# Shaping a minibinder against an HMA domain

Our target today is an HMA (heavy-metal-associated) domain-containing protein from Nocardioidaceae. The site we care about runs from a helix, through an acidic loop, onto a strand and its neighbours.

Here is the target: MSVQFEVRIDGMTCNRCVESVTNALGDLDGVHGVEVDLNPGAVSSARVTADQQLEPRVLRSTLAKAGFSIAREP

And here is our starting minibinder, 78 residues long: HNNGGSAIARLPRRIVLRVIKRYFGSGEEAKMVYFLVRKLMRKKMSVKEFIRKYRKELFVRKYIRRIERMLYELERLA

Structure prediction before any mutation:
């Protein structure tokens, strides 16, 4: 059984950013899908399909290594 | 010293999608399988290494025999 969760992401500006985020999150253990909704100049989101919810610290570290940070809801 | 992983990485996207459709149709499972194949293409590993690495993930484990057959067919087409 898979779970789906959202990660809100700052700093995404172009389709290359989408590819980078998709690959970075997708390489985490148990991830079977990543769908990015690119919103340049604003907060973008990634919908992740995985075996289980991933730890926020892992998500943050993974995105930071790719050059992005997790955003907060305004 | 490997210059590349699986020859699957050279296949056009349309061929990969056609084979996936034959094994998994066109629903959610096919989307997850396509995501899996794209990981294989990026990670520069053989089909055998890839299956060994990912076989404990729940989705992969559930469909392991079908995924294996599909990947080896893709390898033959490459």
């Amino acid at each position: 059984m898979s779970v789906q969760f959202e990660v809100r992401i700052d700093g995404m500006t172009c389709n290359r950013c989408v590819e980078s985020v998709t690959n970075a999150l997708g390489d985490l253990d148990g991830v079977h899908g990543v769908e990015v909704d690119l919103n340049p100049g604003a907060v973008s989101s990634a919908r992740v399909t995985a075996d289980q919810q991933l730890e926020p610290r892992v998500l943050r570290s993974t995105l930071a290594k790719a050059g992005f940070s997790i955003a907060r809801e305004p | 010293h490997n210059n590349g992983g699986s020859a699957i990485a050279r296949l056009p996207r349309r061929i990969v999608l056609r084979v996936i459709k034959r094994y998994f149709g066109s629903g959610e499972e096919a989307k997850m399988v396509y995501f899996l194949v794209r990981k294989l293409m990026r990670k520069k590993m053989s089909v055998k290494e890839f299956i060994r690495k990912y076989r404990k993930e729940l989705f992969v484990r559930k469909y392991i025999r079908r995924i294996e057959r599909m990947l080896y067919e893709l390898e033959r087409l490459a």

None of these binders has been made or tested, so every structure and outcome is a prediction.

Let's get our bearings. On the binder's second helix, Phe35 lies across target Gly26 and Val31 through Val34, while Lys39 hydrogen-bonds to the target backbone. Binder Arg42 and Lys43 pair with target Asp27, and binder Lys31 with target Glu35. Binder Met32, Glu57 and Phe59 gather around target His32, and binder Leu58 meets target Asp51.

Each step mutates the best design so far, which I'll call the parent sequence.

## Step 1: R38K/I64L

Owing to R38K/I64L, the complex is predicted to strengthen. These conservative swaps sit in the binder's second and fourth helices. Neither position holds a lasting target contact before or after, so the contacts don't explain the gain. We carry both forward.

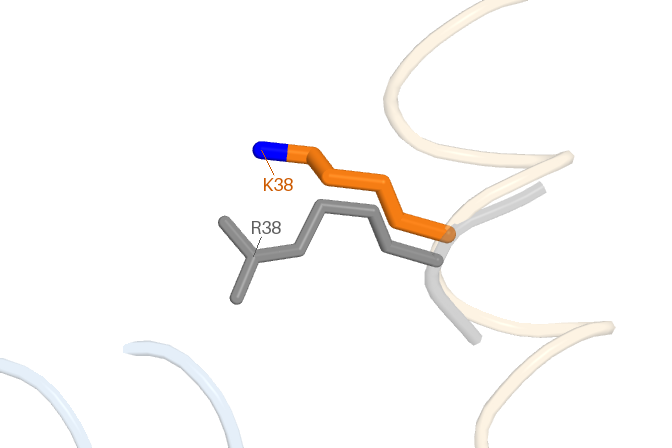
R38K, with the old side chain gray and the new one orange; target residues, blue in these close-ups, are too distant to appear here. Each close-up shows one of several predicted models, with close polar atoms joined by dashes; the text goes by what most predictions agree on, which may be fewer bonds.

## Step 2: E57D/L58Y/F59W

E57D/L58Y/F59W is likely a major setback for predicted binding. The original trio touches target Gly30, His32 and Asp51. With a shorter acid and two bulkier side chains, the binder can't be placed reliably. Crowding is one possibility, though we can't single out a mutation. The parent sequence stays.

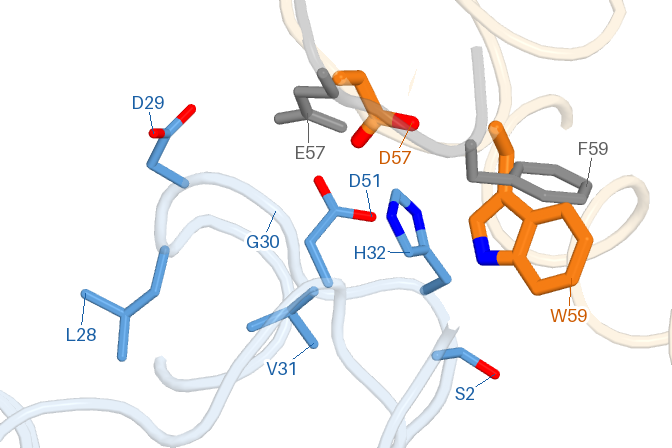
E57D and F59W, overlaid on the earlier pose, near target Gly30, His32 and Asp51.

## Step 3: E57H/F59Y

With E57H/F59Y in place, we expect much worse binding. Both original side chains rest against target His32. Now one trades its acid for a ring, the other gains a hydroxyl, and no convincing binding arrangement emerges. We keep neither.

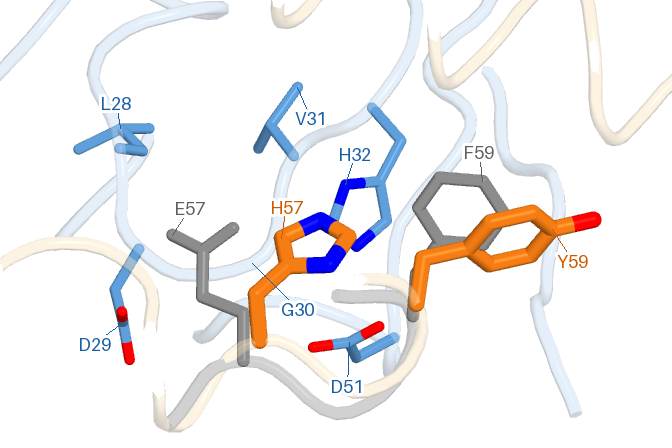
E57H and F59Y, overlaid on the earlier pose, near target Asp29, Gly30 and His32.

## Step 4: L58K

Owing to L58K, the modelled complex strengthens. Here in the fourth helix, lysine does what leucine does: it leans on target Asp51 and makes a backbone hydrogen bond to it. Positive charge may suit that acidic neighbour, although no salt bridge appears. Lys58 joins the parent sequence.

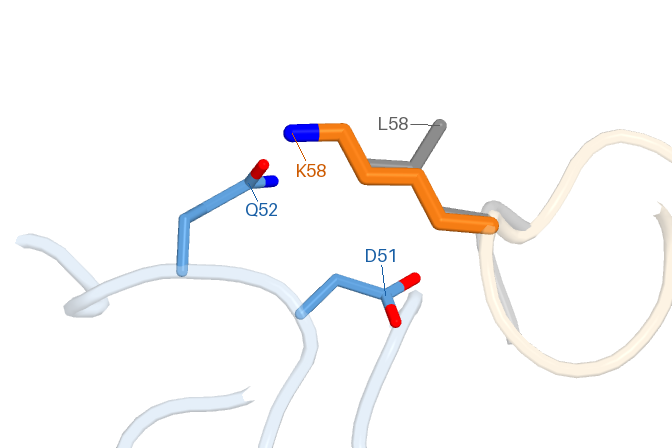
L58K beside target Asp51 and Gln52.

## Step 5: M32V/K43R/F59M

M32V/K43R/F59M is likely a large loss in computed binding. It alters two partners of target His32 and a salt bridge to target Asp27, leaving the binder's position uncertain. Perhaps a shorter valine and a missing aromatic ring cover the histidine poorly. We set it aside.

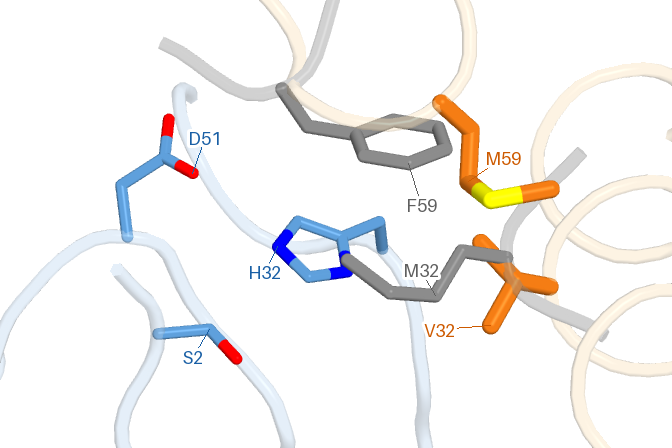
M32V and F59M with target Ser2, His32 and Asp51.

## Step 6: K58P

With K58P in place, the binder is predicted to hold the target far less well. Proline still touches target Asp51, but it has neither a positive charge nor an amide hydrogen, and the backbone hydrogen bond disappears. Binder Glu57 also slips off target His32, suggesting that this parent sequence accommodates the rigid ring poorly. Lys58 stays.

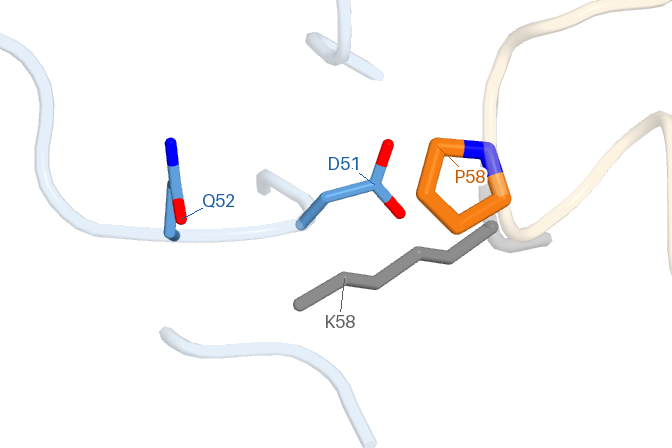
K58P beside target Asp51 and Gln52.

## Step 7: K43Y

Owing to K43Y, the predicted complex weakens sharply. Binder Lys43 forms a salt bridge with target Asp27, which neutral tyrosine cannot do, and the variant finds no dependable placement. Since this mutation comes alone, I infer that the charge pair matters. We keep lysine.

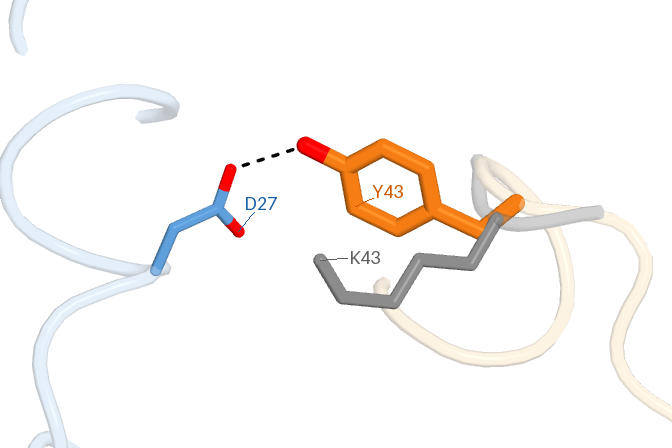
K43Y beside target Asp27.

## Step 8: K48E/K58P

K48E/K58P is likely a severe setback for modelled binding. Position 48, in the binder's third helix, makes no stable target contact with either charge. Proline again touches target Asp51 without the hydrogen bond, and binder Glu57 again loses target His32. We discard the pair.

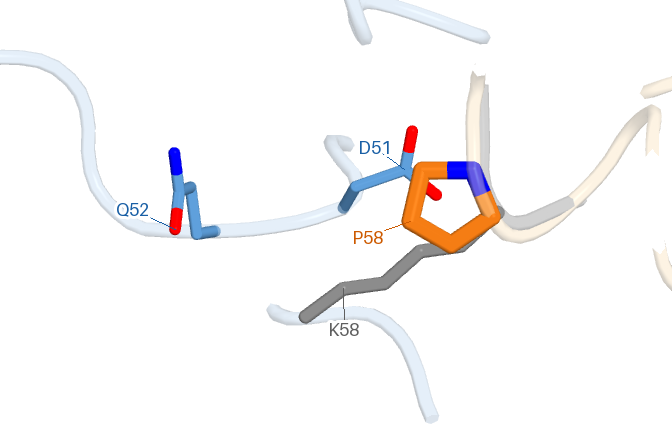
K58P with target Asp51 and Gln52 alongside.

## Step 9: E57R

With E57R in place, expected binding is far worse. Binder Glu57 sits in a loop near target Asp29, so reversing its charge might look attractive. But it also hydrogen-bonds to the backbone of target Gly30 and nestles against Gly30 and His32. Arginine gives no trustworthy arrangement, suggesting that this fit outweighs the repulsion. Glutamate stays.

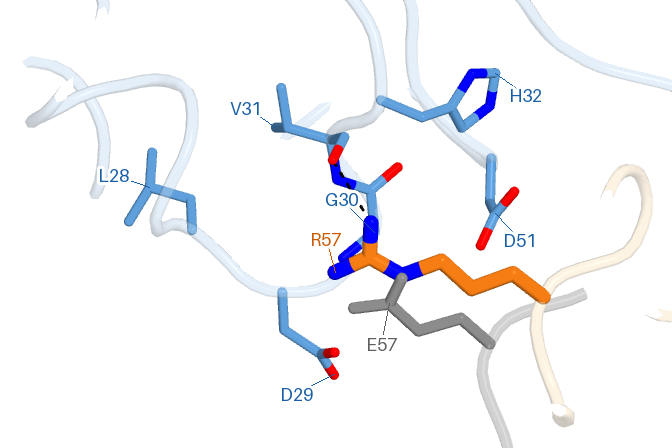
E57R near target Asp29, Gly30, His32 and Asp51.

## Step 10: M32L/K39H/K62F

Owing to M32L/K39H/K62F, the computed complex weakens greatly. In the parent sequence, Met32 touches target His32, Lys62 touches target Met1, and Lys39 hydrogen-bonds to the backbone of target Gly26 and Val31. Histidine may be too short for that last job, but with the docking unresolved and three mutations together, that's a guess. None is kept.

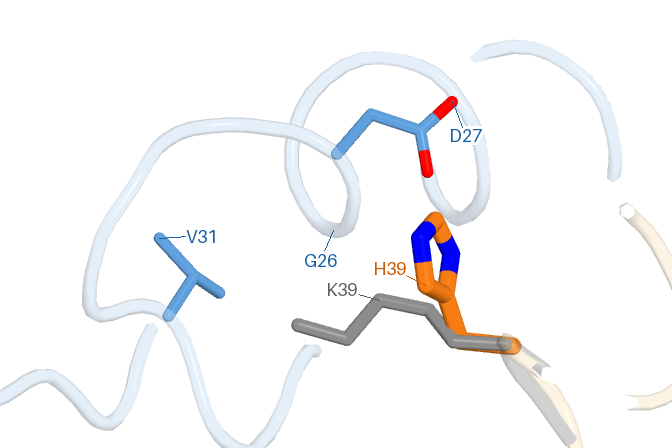
K39H, overlaid on the earlier pose, near target Gly26, Asp27 and Val31.

## Step 11: I15V/K58P

I15V/K58P is likely a big step backward in predicted affinity. Position 15, in the binder's first helix, has no steady target partner either way. Proline gives up the hydrogen bond to target Asp51, and this time binder Glu57 loses its packing against target Gly30. The parent sequence stands.

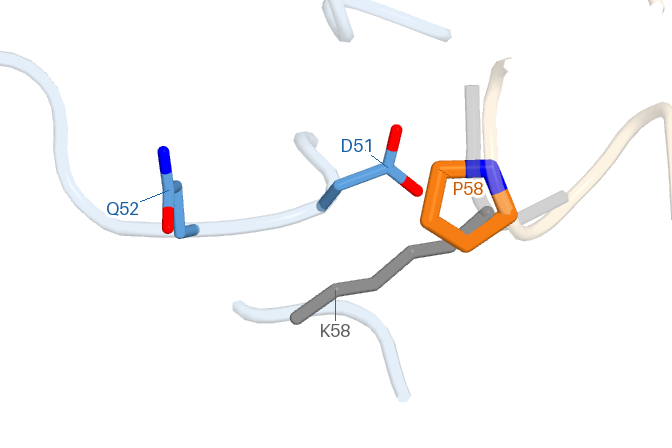
K58P next to target Asp51 and Gln52.

## Step 12: F35N/K58P

With F35N/K58P in place, we expect a much poorer grip. Small, polar asparagine replaces the ring covering target Gly26 and Val31 through Val34, while proline replaces the lysine at target Asp51. The binder has no clear seat, and either mutation could be responsible. We drop both.

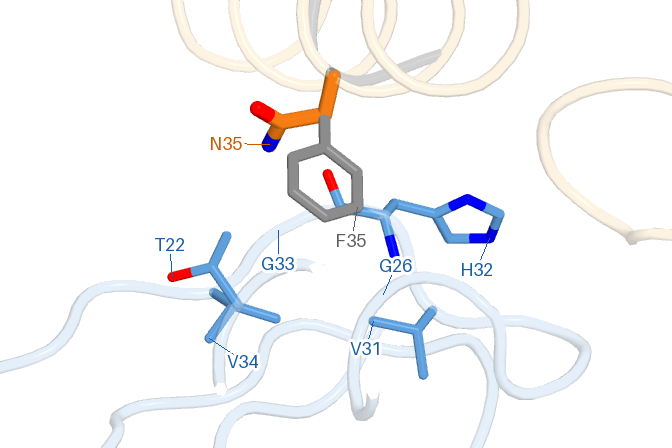
F35N, overlaid on the earlier pose, near target Gly26 and Val31 through Val34.

## Step 13: R42K/F59H

Owing to R42K/F59H, the modelled complex becomes far weaker. Binder Arg42 both hydrogen-bonds to target Asn23 and pairs with target Asp27, a double duty that lysine may struggle with. Histidine also offers target His32 a more polar partner than phenylalanine. We get no reliable geometry to check either idea, and keep neither mutation.

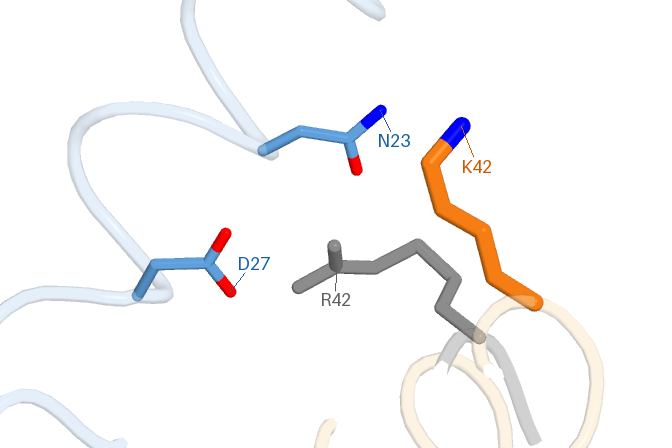
R42K with target Asn23 and Asp27.

## Step 14: M32E/F35N/R42E

M32E/F35N/R42E is likely a heavy blow to predicted binding. Two hydrophobic partners of target His32 turn polar, and an acid replaces the arginine facing target Asp27. Lost packing and charge repulsion could both explain why no definite complex emerges. The parent sequence is unchanged.

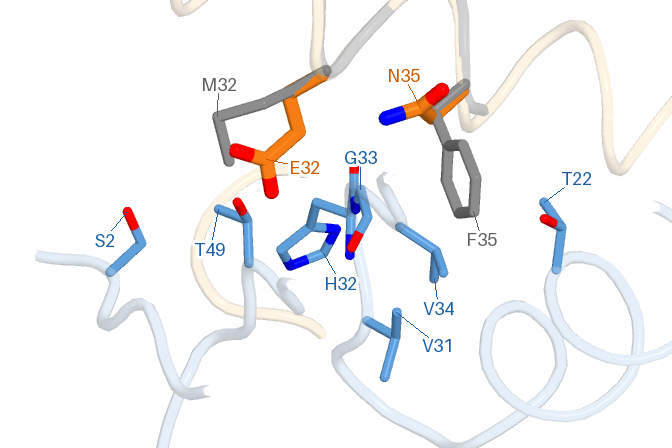
F35N and M32E, overlaid on the earlier pose, near target Val31 through Val34 and Thr49.

## Step 15: M32H

With M32H in place, computed binding is much worse. The binder's flexible methionine lies against target His32, and a stiffer, more polar ring probably can't mould itself to that surface. The variant's placement is uncertain, and we retain methionine.

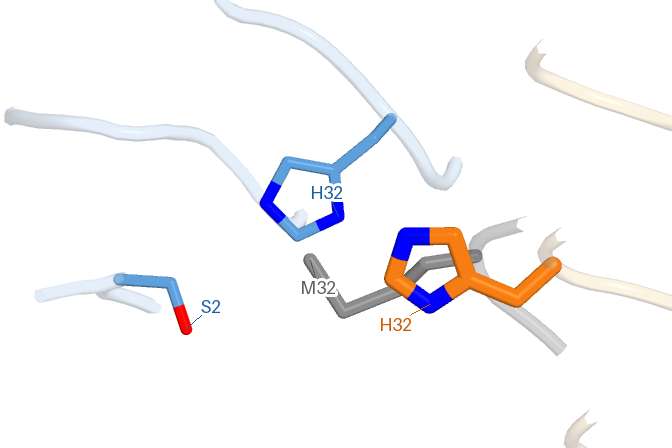
Binder mutation M32H beside target Ser2 and His32.

## Step 16: L40I/F50A/K58P

Owing to L40I/F50A/K58P, the complex is predicted to strengthen greatly. Binder positions 40 and 50, in the second and third helices, have no lasting target contact before or after. Proline still touches target Asp51 without its hydrogen bond, but binder Met32 now also reaches target Thr49.

Remember that K58P alone fares badly. Perhaps L40I, F50A or both let the helices settle differently, though the contacts don't establish that. All three enter the parent sequence.

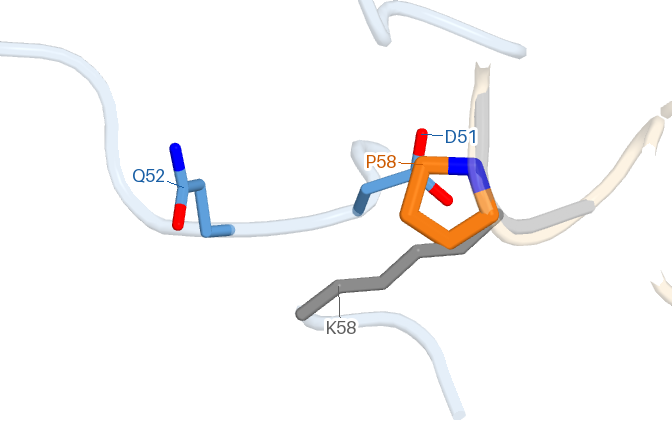
K58P alongside target Asp51 and Gln52.

## Step 17: F35N

F35N is likely a major setback for expected binding. Here we see this mutation alone. Target Gly26 and Gly33 have no side chains, leaving a surface that presumably suits a broad, flat ring. With asparagine, the binder no longer docks convincingly, so phenylalanine stays.

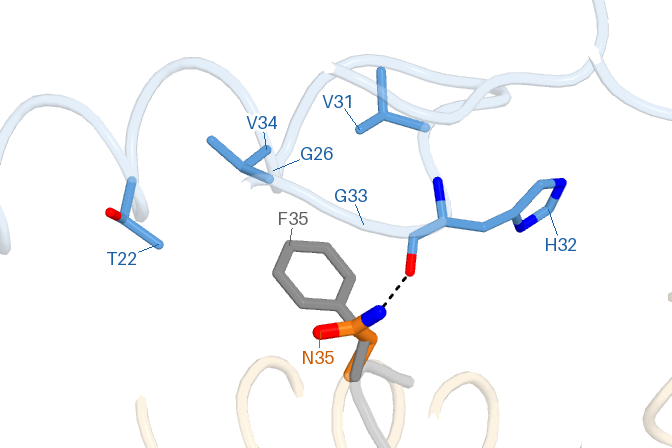
F35N with target Thr22, Gly26 and Val31 through Val34.

## The resulting design

Our best design comes from step 16. It carries R38K/L40I/F50A/L58P/I64L relative to the start and is predicted to bind far better.

Here is its sequence: HNNGGSAIARLPRRIVLRVIKRYFGSGEEAKMVYFLVKKIMRKKMSVKEAIRKYRKEPFVRKYLRRIERMLYELERLA

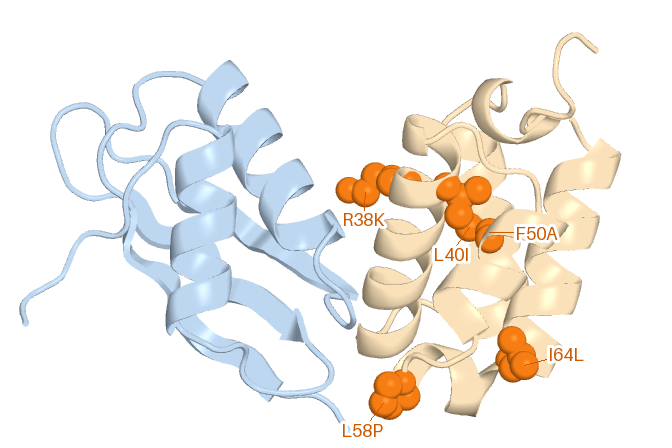
The whole final complex, with the target pale blue, the binder pale orange and side chains that differ from the start as orange spheres.

## What this target wants

So what do the predictions favor? On the binder's second helix, they favor phenylalanine at 35 over the target's glycine-containing patch, and flexible methionine at 32 against target His32 and Thr49. They also favor long, positive side chains: Lys39 for the target backbone, Arg42 for target Asn23 and Asp27, and Lys43 for that same aspartate.

Further along the binder, they favor Glu57 against target Gly30 and His32, despite the nearby acids. Binder Phe59 also meets His32 and, in the final design, makes a backbone hydrogen bond to target Asp51. The evidence is cleanest at binder positions 32, 35, 43 and 57, where we have single mutations.

Binder position 58 depends on context: lysine improves on leucine, while proline comes out ahead only alongside L40I/F50A. Positions away from the interface therefore deserve attention too. At the interface itself, the predictions tell us to avoid making the hydrophobic contacts polar, removing positive charge opposite target Asp27, or reversing binder Glu57 on the strength of charge alone.